# A nanobody against a DUF3437 domain

The target is a DUF3437 domain-containing protein from Opisthokonta, possibly just one domain of it. The binding site is mostly helical, with aromatic and aliphatic side chains bordered by basic ones. The binder is a nanobody of 122 residues.

Target sequence: MFQKRFYEWSRESDERIRHAGVLALSAIVLAYPYSVPSFLPEVLMQLCPHTSDKQPMQGTAKKALSEFKRTHQDSWHEHKMQFSEDQLSILTDLLVSPNYYV

Starting nanobody: QVQLVESGGGLVQAGGSLRLSCAASGLTVSDSLLGWFRQAPGKEREFVAAILYTSLTAYADSVKGRFTISRDNSKNTQYLQMNSLKPEDTAVYYCAAVSLEPDDDDSSSYYWGQGTQVTVSS

The two are predicted to dock like this:
Amino acid sequence: MFQKRFYEWSRESDERIRHAGVLALSAIVLAYPYSVPSFLPEVLMQLCPHTSDKQPMQGTAKKALSEFKRTHQDSWHEHKMQFSEDQLSILTDLLVSPNYYV
Amino acid sequence: QVQLVESGGGLVQAGGSLRLSCAASGLTVSDSLLGWFRQAPGKEREFVAAILYTSLTAYADSVKGRFTISRDNSKNTQYLQMNSLKPEDTAVYYCAAVSLEPDDDDSSSYYWGQGTQVTVSS
Repeated sequence: MFQKRFYEWSRESDERIRHAGVLALSAIVLAYPYSVPSFLPEVLMQLCPHTSDKQPMQGTAKKALSEFKRTHQDSWHEHKMQFSEDQLSILTDLLVSPNYYV
Repeated sequence: QVQLVESGGGLVQAGGSLRLSCAASGLTVSDSLLGWFRQAPGKEREFVAAILYTSLTAYADSVKGRFTISRDNSKNTQYLQMNSLKPEDTAVYYCAAVSLEPDDDDSSSYYWGQGTQVTVSS
């Protein structure tokens, strides 16, 4: 799956490569503002750890998750059905954090 | 004022080849993550290929072995070489780019082309 390559980049110790991986994962999330294809929950799970990464990875990940919340909120009751309970727990904790709204 | 201008789309018979080009201005491809997405009528948008400034690449499974993404830094242009085309490859193809150079607020902006139609007849 193409996100495996982007995930590999996002785990690199080289910060420019890691940022590129985070940008690529973020681009996938942003490409589906009104739908949740079957691969998207895992892409979101791969992106989430970078909200605690150093800049610019942290800002990149937080911006993408904030935009995901904004565009999916009106249909969330349907969209959340694509996620497992564990994935929802992680995502909900991150999306209600005040740090995403500042 | 970043612009991405796609060209090279058209009609081709199955088994044929096309090369898409995406010329950038206002953004330097040698400092960027570059890529292509496509969208067929009635279908969701689909990732196709990406190339990093280090020349690391990623491809969708449906195009691996048939499509090759590349860039030419001297022309500030990225390319998608599409070989062994199938009717299933029919779509509007969009190039994308994001600069890895930090801006003042430590964020990056994504840029998209207008799209170019590729039609593969059986």

Each chain is numbered sequentially, without an antibody numbering scheme. All structures and outcomes here come from computation, so they are plausible predictions that no experiment has checked.

Initially, the nanobody's CDR2 loop faces target R5, F6, W9, R16, I17 and A20, while CDR1 and CDR3 gather around target L23. Its framework reaches target F2, F6, I28 and Y32. Each round makes substitutions in the working design, the best nanobody so far, and is judged against it.

## The binding loops and the helical face

Round 1. Does A58->F/Y110->F do anything to binding at all?

Result: Yes, it is predicted to weaken it greatly, and both are discarded. Binder A58 in CDR2 lies against target R5 and F6. Binder Y110 in CDR3 covers target L23, S26, A27 and L30, and hydrogen-bonds to that leucine's backbone. The variant has no reliable binding pose. Crowding at 58 or the missing hydroxyl at 110 could be responsible.

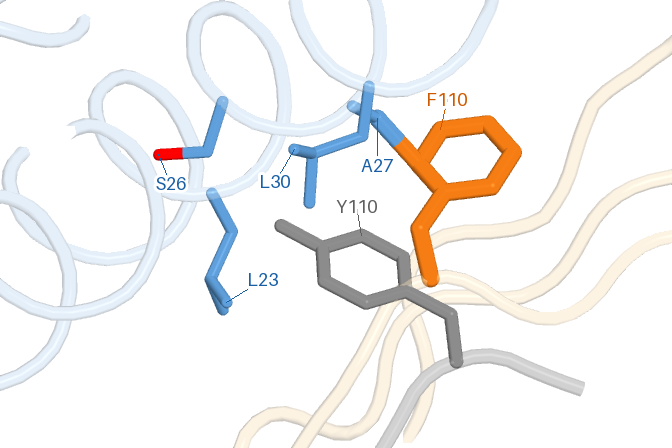
Y110->F beside target L23, S26, A27 and L30, with the old side chain gray, the new one orange and target residues blue. Dashes in these pictures mark polar contacts in a single prediction; the text follows the consensus of the predictions, so the two can differ.

Round 2. Is there any binding benefit from L56->I?

Result: None. It is a severe predicted liability. Binder L56 in CDR2 rests on target W9, and with isoleucine the nanobody cannot be placed with confidence. Both side chains are hydrophobic, but isoleucine branches nearer the backbone, so shape probably matters here. Leucine stays.

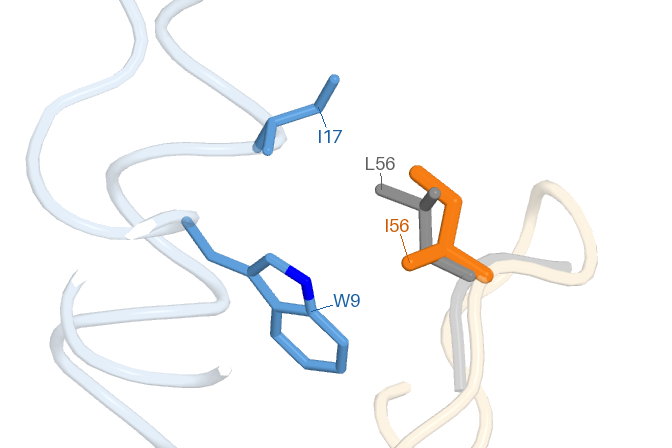
L56->I near target W9 and I17.

Round 3. Is binding lost with D31->R?

Result: No, it is predicted to be preserved. Binder D31 in CDR1 only grazes target R16, and arginine finds no lasting partner. The position seems too peripheral for charge reversal to matter. Elsewhere, binder E44 gains contact with target Y32 while binder L100 leaves target L23. The substitution is not kept.

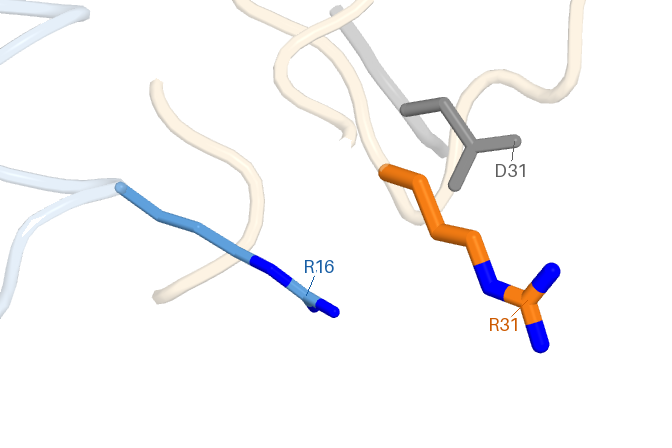
D31->R near target R16.

Round 4. Is the Y53->R/L56->R variant a stronger binder?

Result: No, it is predicted to be far weaker and is dropped. Binder Y53 in CDR2 leans on target R16 and hydrogen-bonds to it, while binder L56 meets target W9. No dependable pose remains. Positive charge may suit this basic and hydrophobic patch poorly, though the pair cannot reveal each substitution's share.

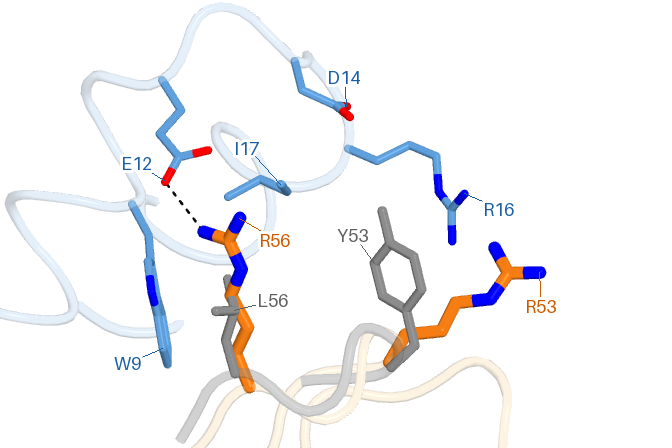
Y53->R/L56->R among target W9, E12, D14, R16 and I17.

Round 5. Does Y110->S affect binding at all?

Result: Yes, modelled binding weakens sharply, with no credible pose. Serine keeps a hydroxyl but lacks the reach of the ring that covers target L23, S26, A27 and L30. Losing that hydrophobic coverage is the likely cost, and the working design keeps tyrosine.

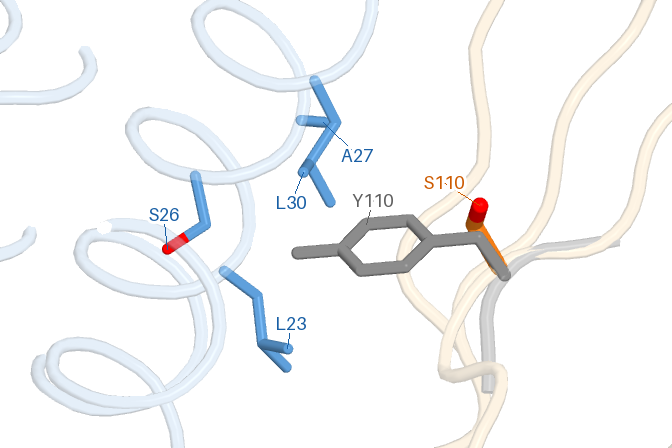
Y110->S near target L23, S26, A27 and L30.

Round 6. Any binding benefit from Y53->R alone?

Result: None. It is a large predicted liability and is rejected. The tyrosine's contact and hydrogen bond with target R16 give way to an uncertain pose, plausibly because two arginines repel. This substitution alone could account for round 4, which leaves the effect of L56->R unknown.

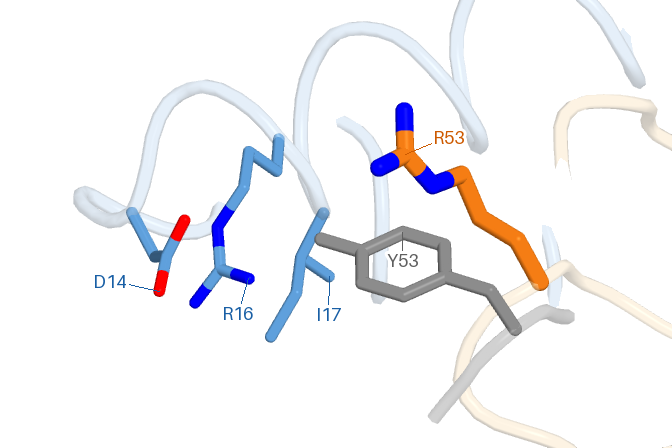
Y53->R near target D14, R16 and I17.

Round 7. Is binding lost with A58->G?

Result: Yes, predicted binding declines steeply, and no trustworthy pose emerges. Glycine removes the methyl group that sits against target R5 and F6 and makes the backbone more flexible. Either change might undo a snug fit, so alanine remains.

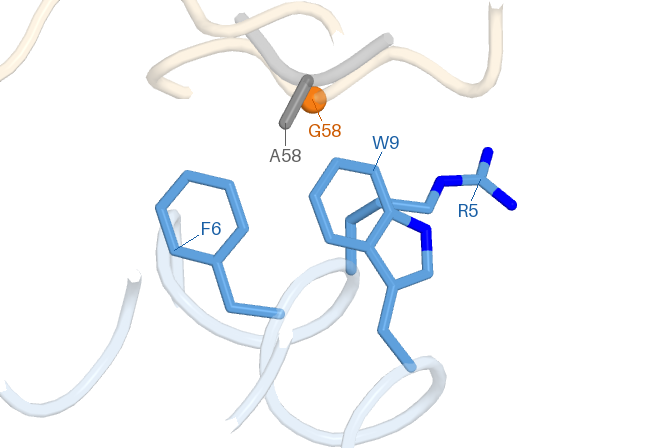
A58->G beside target R5, F6 and W9.

## CDR3 and the surface around target K63

Round 8. Is the S107->G variant a stronger binder?

Result: Yes, it is predicted to be stronger and becomes the working design. Neither residue at this CDR3 position makes lasting contact with the target. Binder E44 now touches target Y32 and hydrogen-bonds to target S35, while binder F47 trades target F2 for Q3. Glycine may let the loop settle differently, but local contacts do not explain the gain.

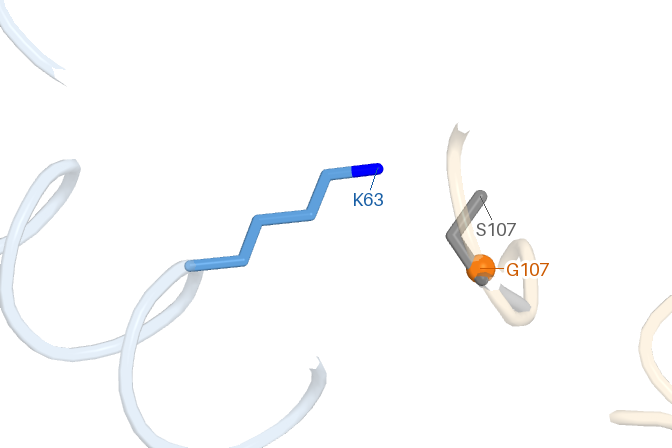
S107->G near target K63.

Round 9. Does Y53->W/S108->I do anything to binding?

Result: Yes, it weakens it greatly in the model, and neither is kept. At binder 53, tryptophan extends the contact from target R16 to I17 and A20. At binder 108, isoleucine meets target T60 and K63, whereas serine touches target L23. Binder Y59 loses a backbone hydrogen bond to target Q3. The added bulk may disturb the overall fit, but neither substitution can be singled out.

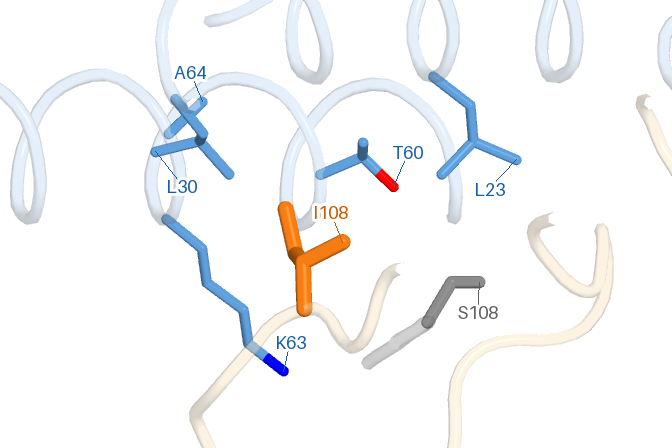
S108->I among target L23, L30, T60, K63 and A64.

Round 10. Is there any binding benefit from L100->D?

Result: None. It is a predicted liability, so leucine stays. Binder L100 in CDR3 contacts target A20, whereas aspartate touches and hydrogen-bonds to target H19. The pose shifts, separating binder L33 from target W9 and binder L52 from target I17. In this design, the new polar contact apparently fails to repay the lost hydrophobic ones.

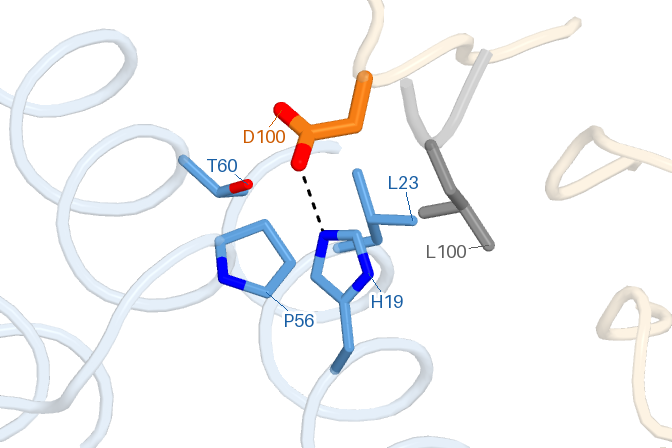
L100->D near target H19, L23, P56 and T60.

## The surface from target W9 to A31

Round 11. Is binding lost with L52->S/D106->S?

Result: No, a gain is predicted, and both join the working design. Binder L52 in CDR2 touches target W9, I17 and A20, while serine keeps only the tryptophan. Binder D106 in CDR3 just brushes target K63, and its replacement hydrogen-bonds to that lysine through its own backbone. Binder Y53 also gains a hydrogen bond to the backbone of target R16, and binder F37 reaches target A31. A smaller residue at 52 may let CDR2 reseat, but the credit belongs to the pair.

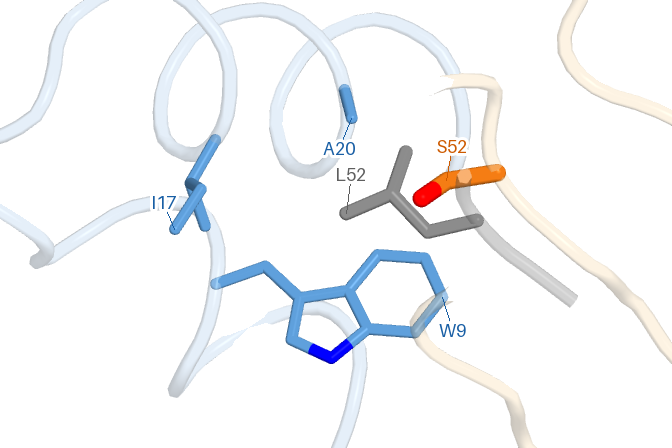
L52->S beside target W9, I17 and A20.

Round 12. Is the Y110->L variant a stronger binder?

Result: Yes, stronger by prediction, and it is carried forward. Tyrosine here contacts target S26, A27 and L30, without its original hydrogen bond. Leucine keeps target A27 and L30 and exchanges the polar serine for target A31, while binder L100 gains target H19. Given round 5, this patch seems to favor a sizeable hydrophobic side chain, which need not be aromatic.

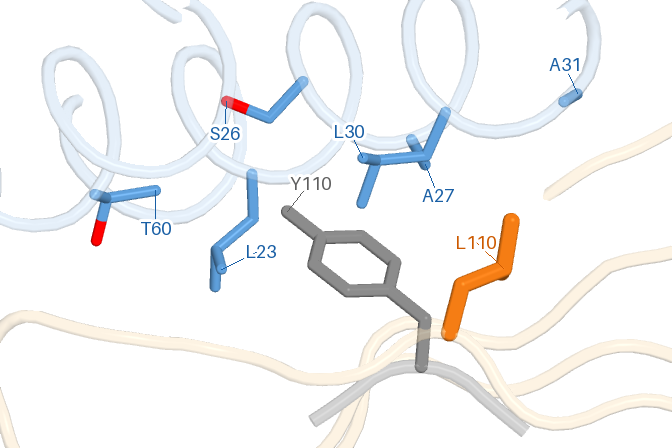
Y110->L among target L23, S26, A27, L30, A31 and T60.

Round 13. Does Y53->W/L110->T do anything to binding at all?

Result: Yes, it is expected to weaken it, and both are set aside. Binder Y53 hydrogen-bonds to the backbone at target R16 and A20. Tryptophan adds contact with target H19 but keeps only the first bond. Threonine at binder 110 gives up leucine's hold on target A27, L30 and A31. Either loss could matter, and a new salt bridge from binder D104 to target K63 does not compensate.

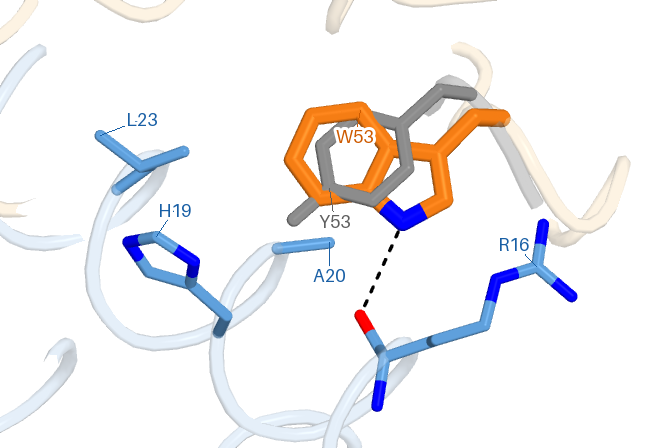
Y53->W beside target R16, H19, A20 and L23.

Round 14. Any binding benefit from L33->R?

Result: None. The model makes it a major liability, with no convincing pose. Binder L33 in CDR1 nestles against target L23 and A24. A long, charged side chain probably finds neither room nor a partner on that nonpolar surface. Leucine is retained.

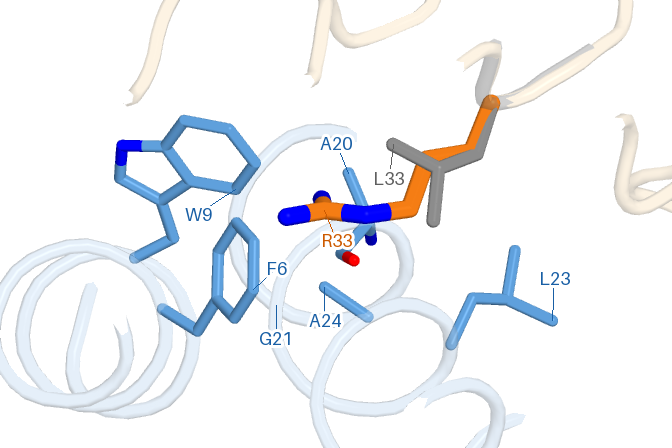
L33->R among target F6, W9, A20, L23 and A24.

Round 15. Is binding lost with S106->D/L110->Y?

Result: Yes, predicted binding declines, so these reversions are not adopted. The backbone of binder S106, now hydrogen-bonded to target T60, loses that bond when aspartate returns and lies against target K63. Tyrosine at binder 110 trades target A31 back for S26. The outcome agrees with round 12 but does not isolate position 106.

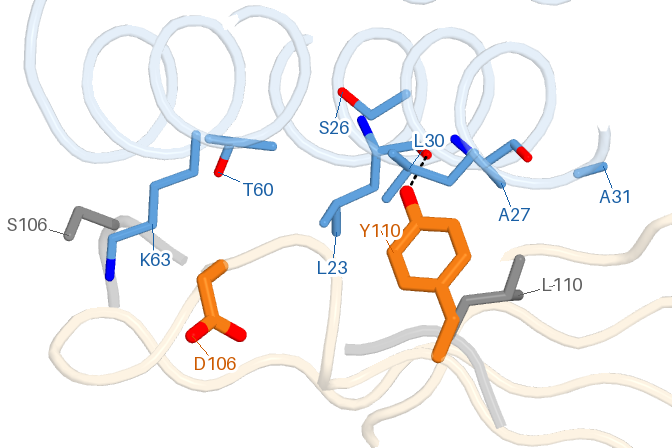
S106->D/L110->Y near target S26, A27, L30, A31, T60 and K63.

## The rim at target H19 and T60

Round 16. Is the L100->D variant of the current working design a stronger binder?

Result: No, it is predicted to bind about as well and is not kept. Binder L100 now touches target H19. Aspartate preserves that contact and adds hydrogen bonds to target H19 and T60, perhaps just offsetting the cost of shedding water. Unlike in round 10, the pose holds, suggesting that a substitution's effect depends on the surrounding design.

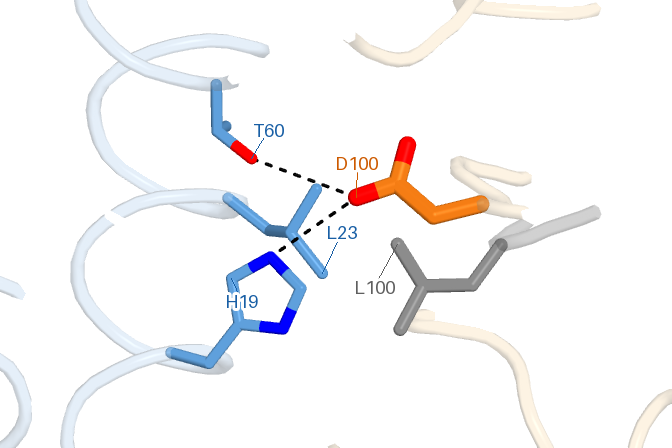
L100->D near target H19, L23 and T60.

Round 17. Does D105->H do anything to binding?

Result: Not really, it is neutral in the model. Neither side chain at this CDR3 position engages the target consistently, which probably explains the tolerance. The working design is unchanged.

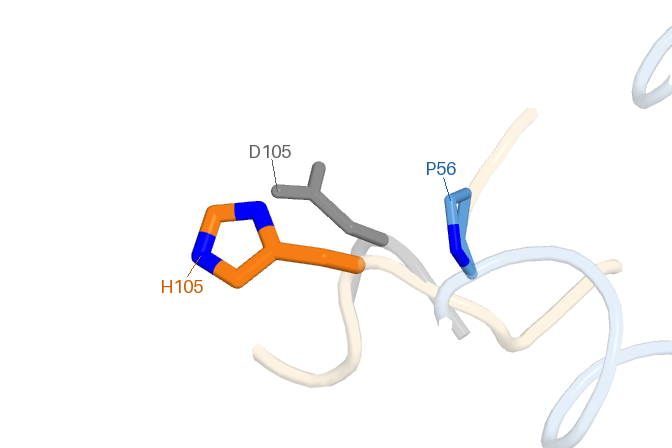
D105->H near target P56.

Round 18. Any binding benefit from L100->D/S108->I?

Result: No benefit and no harm are predicted, and the pair is not adopted. Aspartate at binder 100 again hydrogen-bonds to target H19 and T60. Binder 108 exchanges a backbone hydrogen bond to target K63 for isoleucine contacts with target L23, S26, L30, T60 and K63. The broader coverage may merely balance the lost bond.

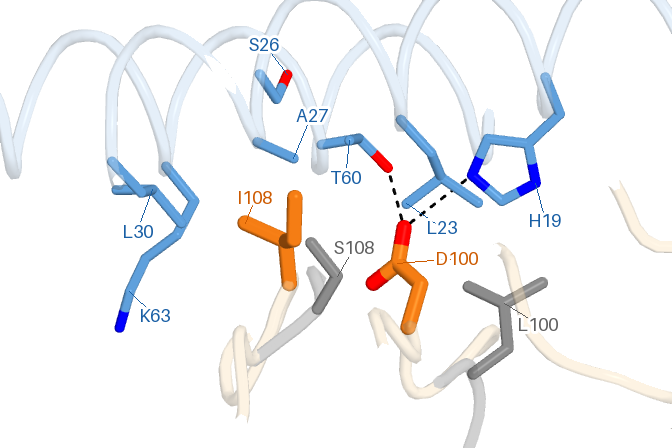
L100->D/S108->I among target H19, L23, S26, L30, T60 and K63.

## What this target wants

The best design is the one from round 12, carrying L52->S/D106->S/S107->G/Y110->L. It has a confidently modelled interface and is predicted to bind far better than the starting nanobody.

Final nanobody: QVQLVESGGGLVQAGGSLRLSCAASGLTVSDSLLGWFRQAPGKEREFVAAISYTSLTAYADSVKGRFTISRDNSKNTQYLQMNSLKPEDTAVYYCAAVSLEPDDDSGSSLYWGQGTQVTVSS

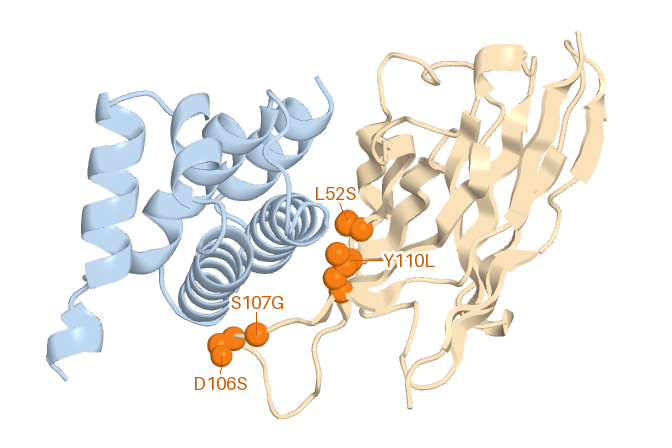
The whole final complex, with the target pale blue, the binder pale orange and side chains that differ from the start as orange spheres.

The predictions favor a closely fitted hydrophobic center: binder L33 against target L23 and A24, binder L56 against target W9 and I17, binder A58 against target R5, F6 and W9, and binder L110 against target A27, L30 and A31. They also favor tyrosine at binder 53, whose ring covers target R16, A20 and L23 while the residue hydrogen-bonds to the target backbone. Binder framework residues F37, E44, R45, F47 and W112 extend the interface, though none is tested.

Small residues suit binder 107, as glycine, and 52 and 106, as serines introduced together. Binder 31 and 105 tolerate the changes tried, while aspartate at 100 is at best neutral.

The predictions argue against arginine at binder 33 or 53, isoleucine at 56, glycine at 58 and serine at 110. Tryptophan at 53, phenylalanine at 58 and threonine at 110 are suspect, but appear only in combinations. Throughout, the model appears to reward a side chain that fits its patch over one that simply touches more of the target.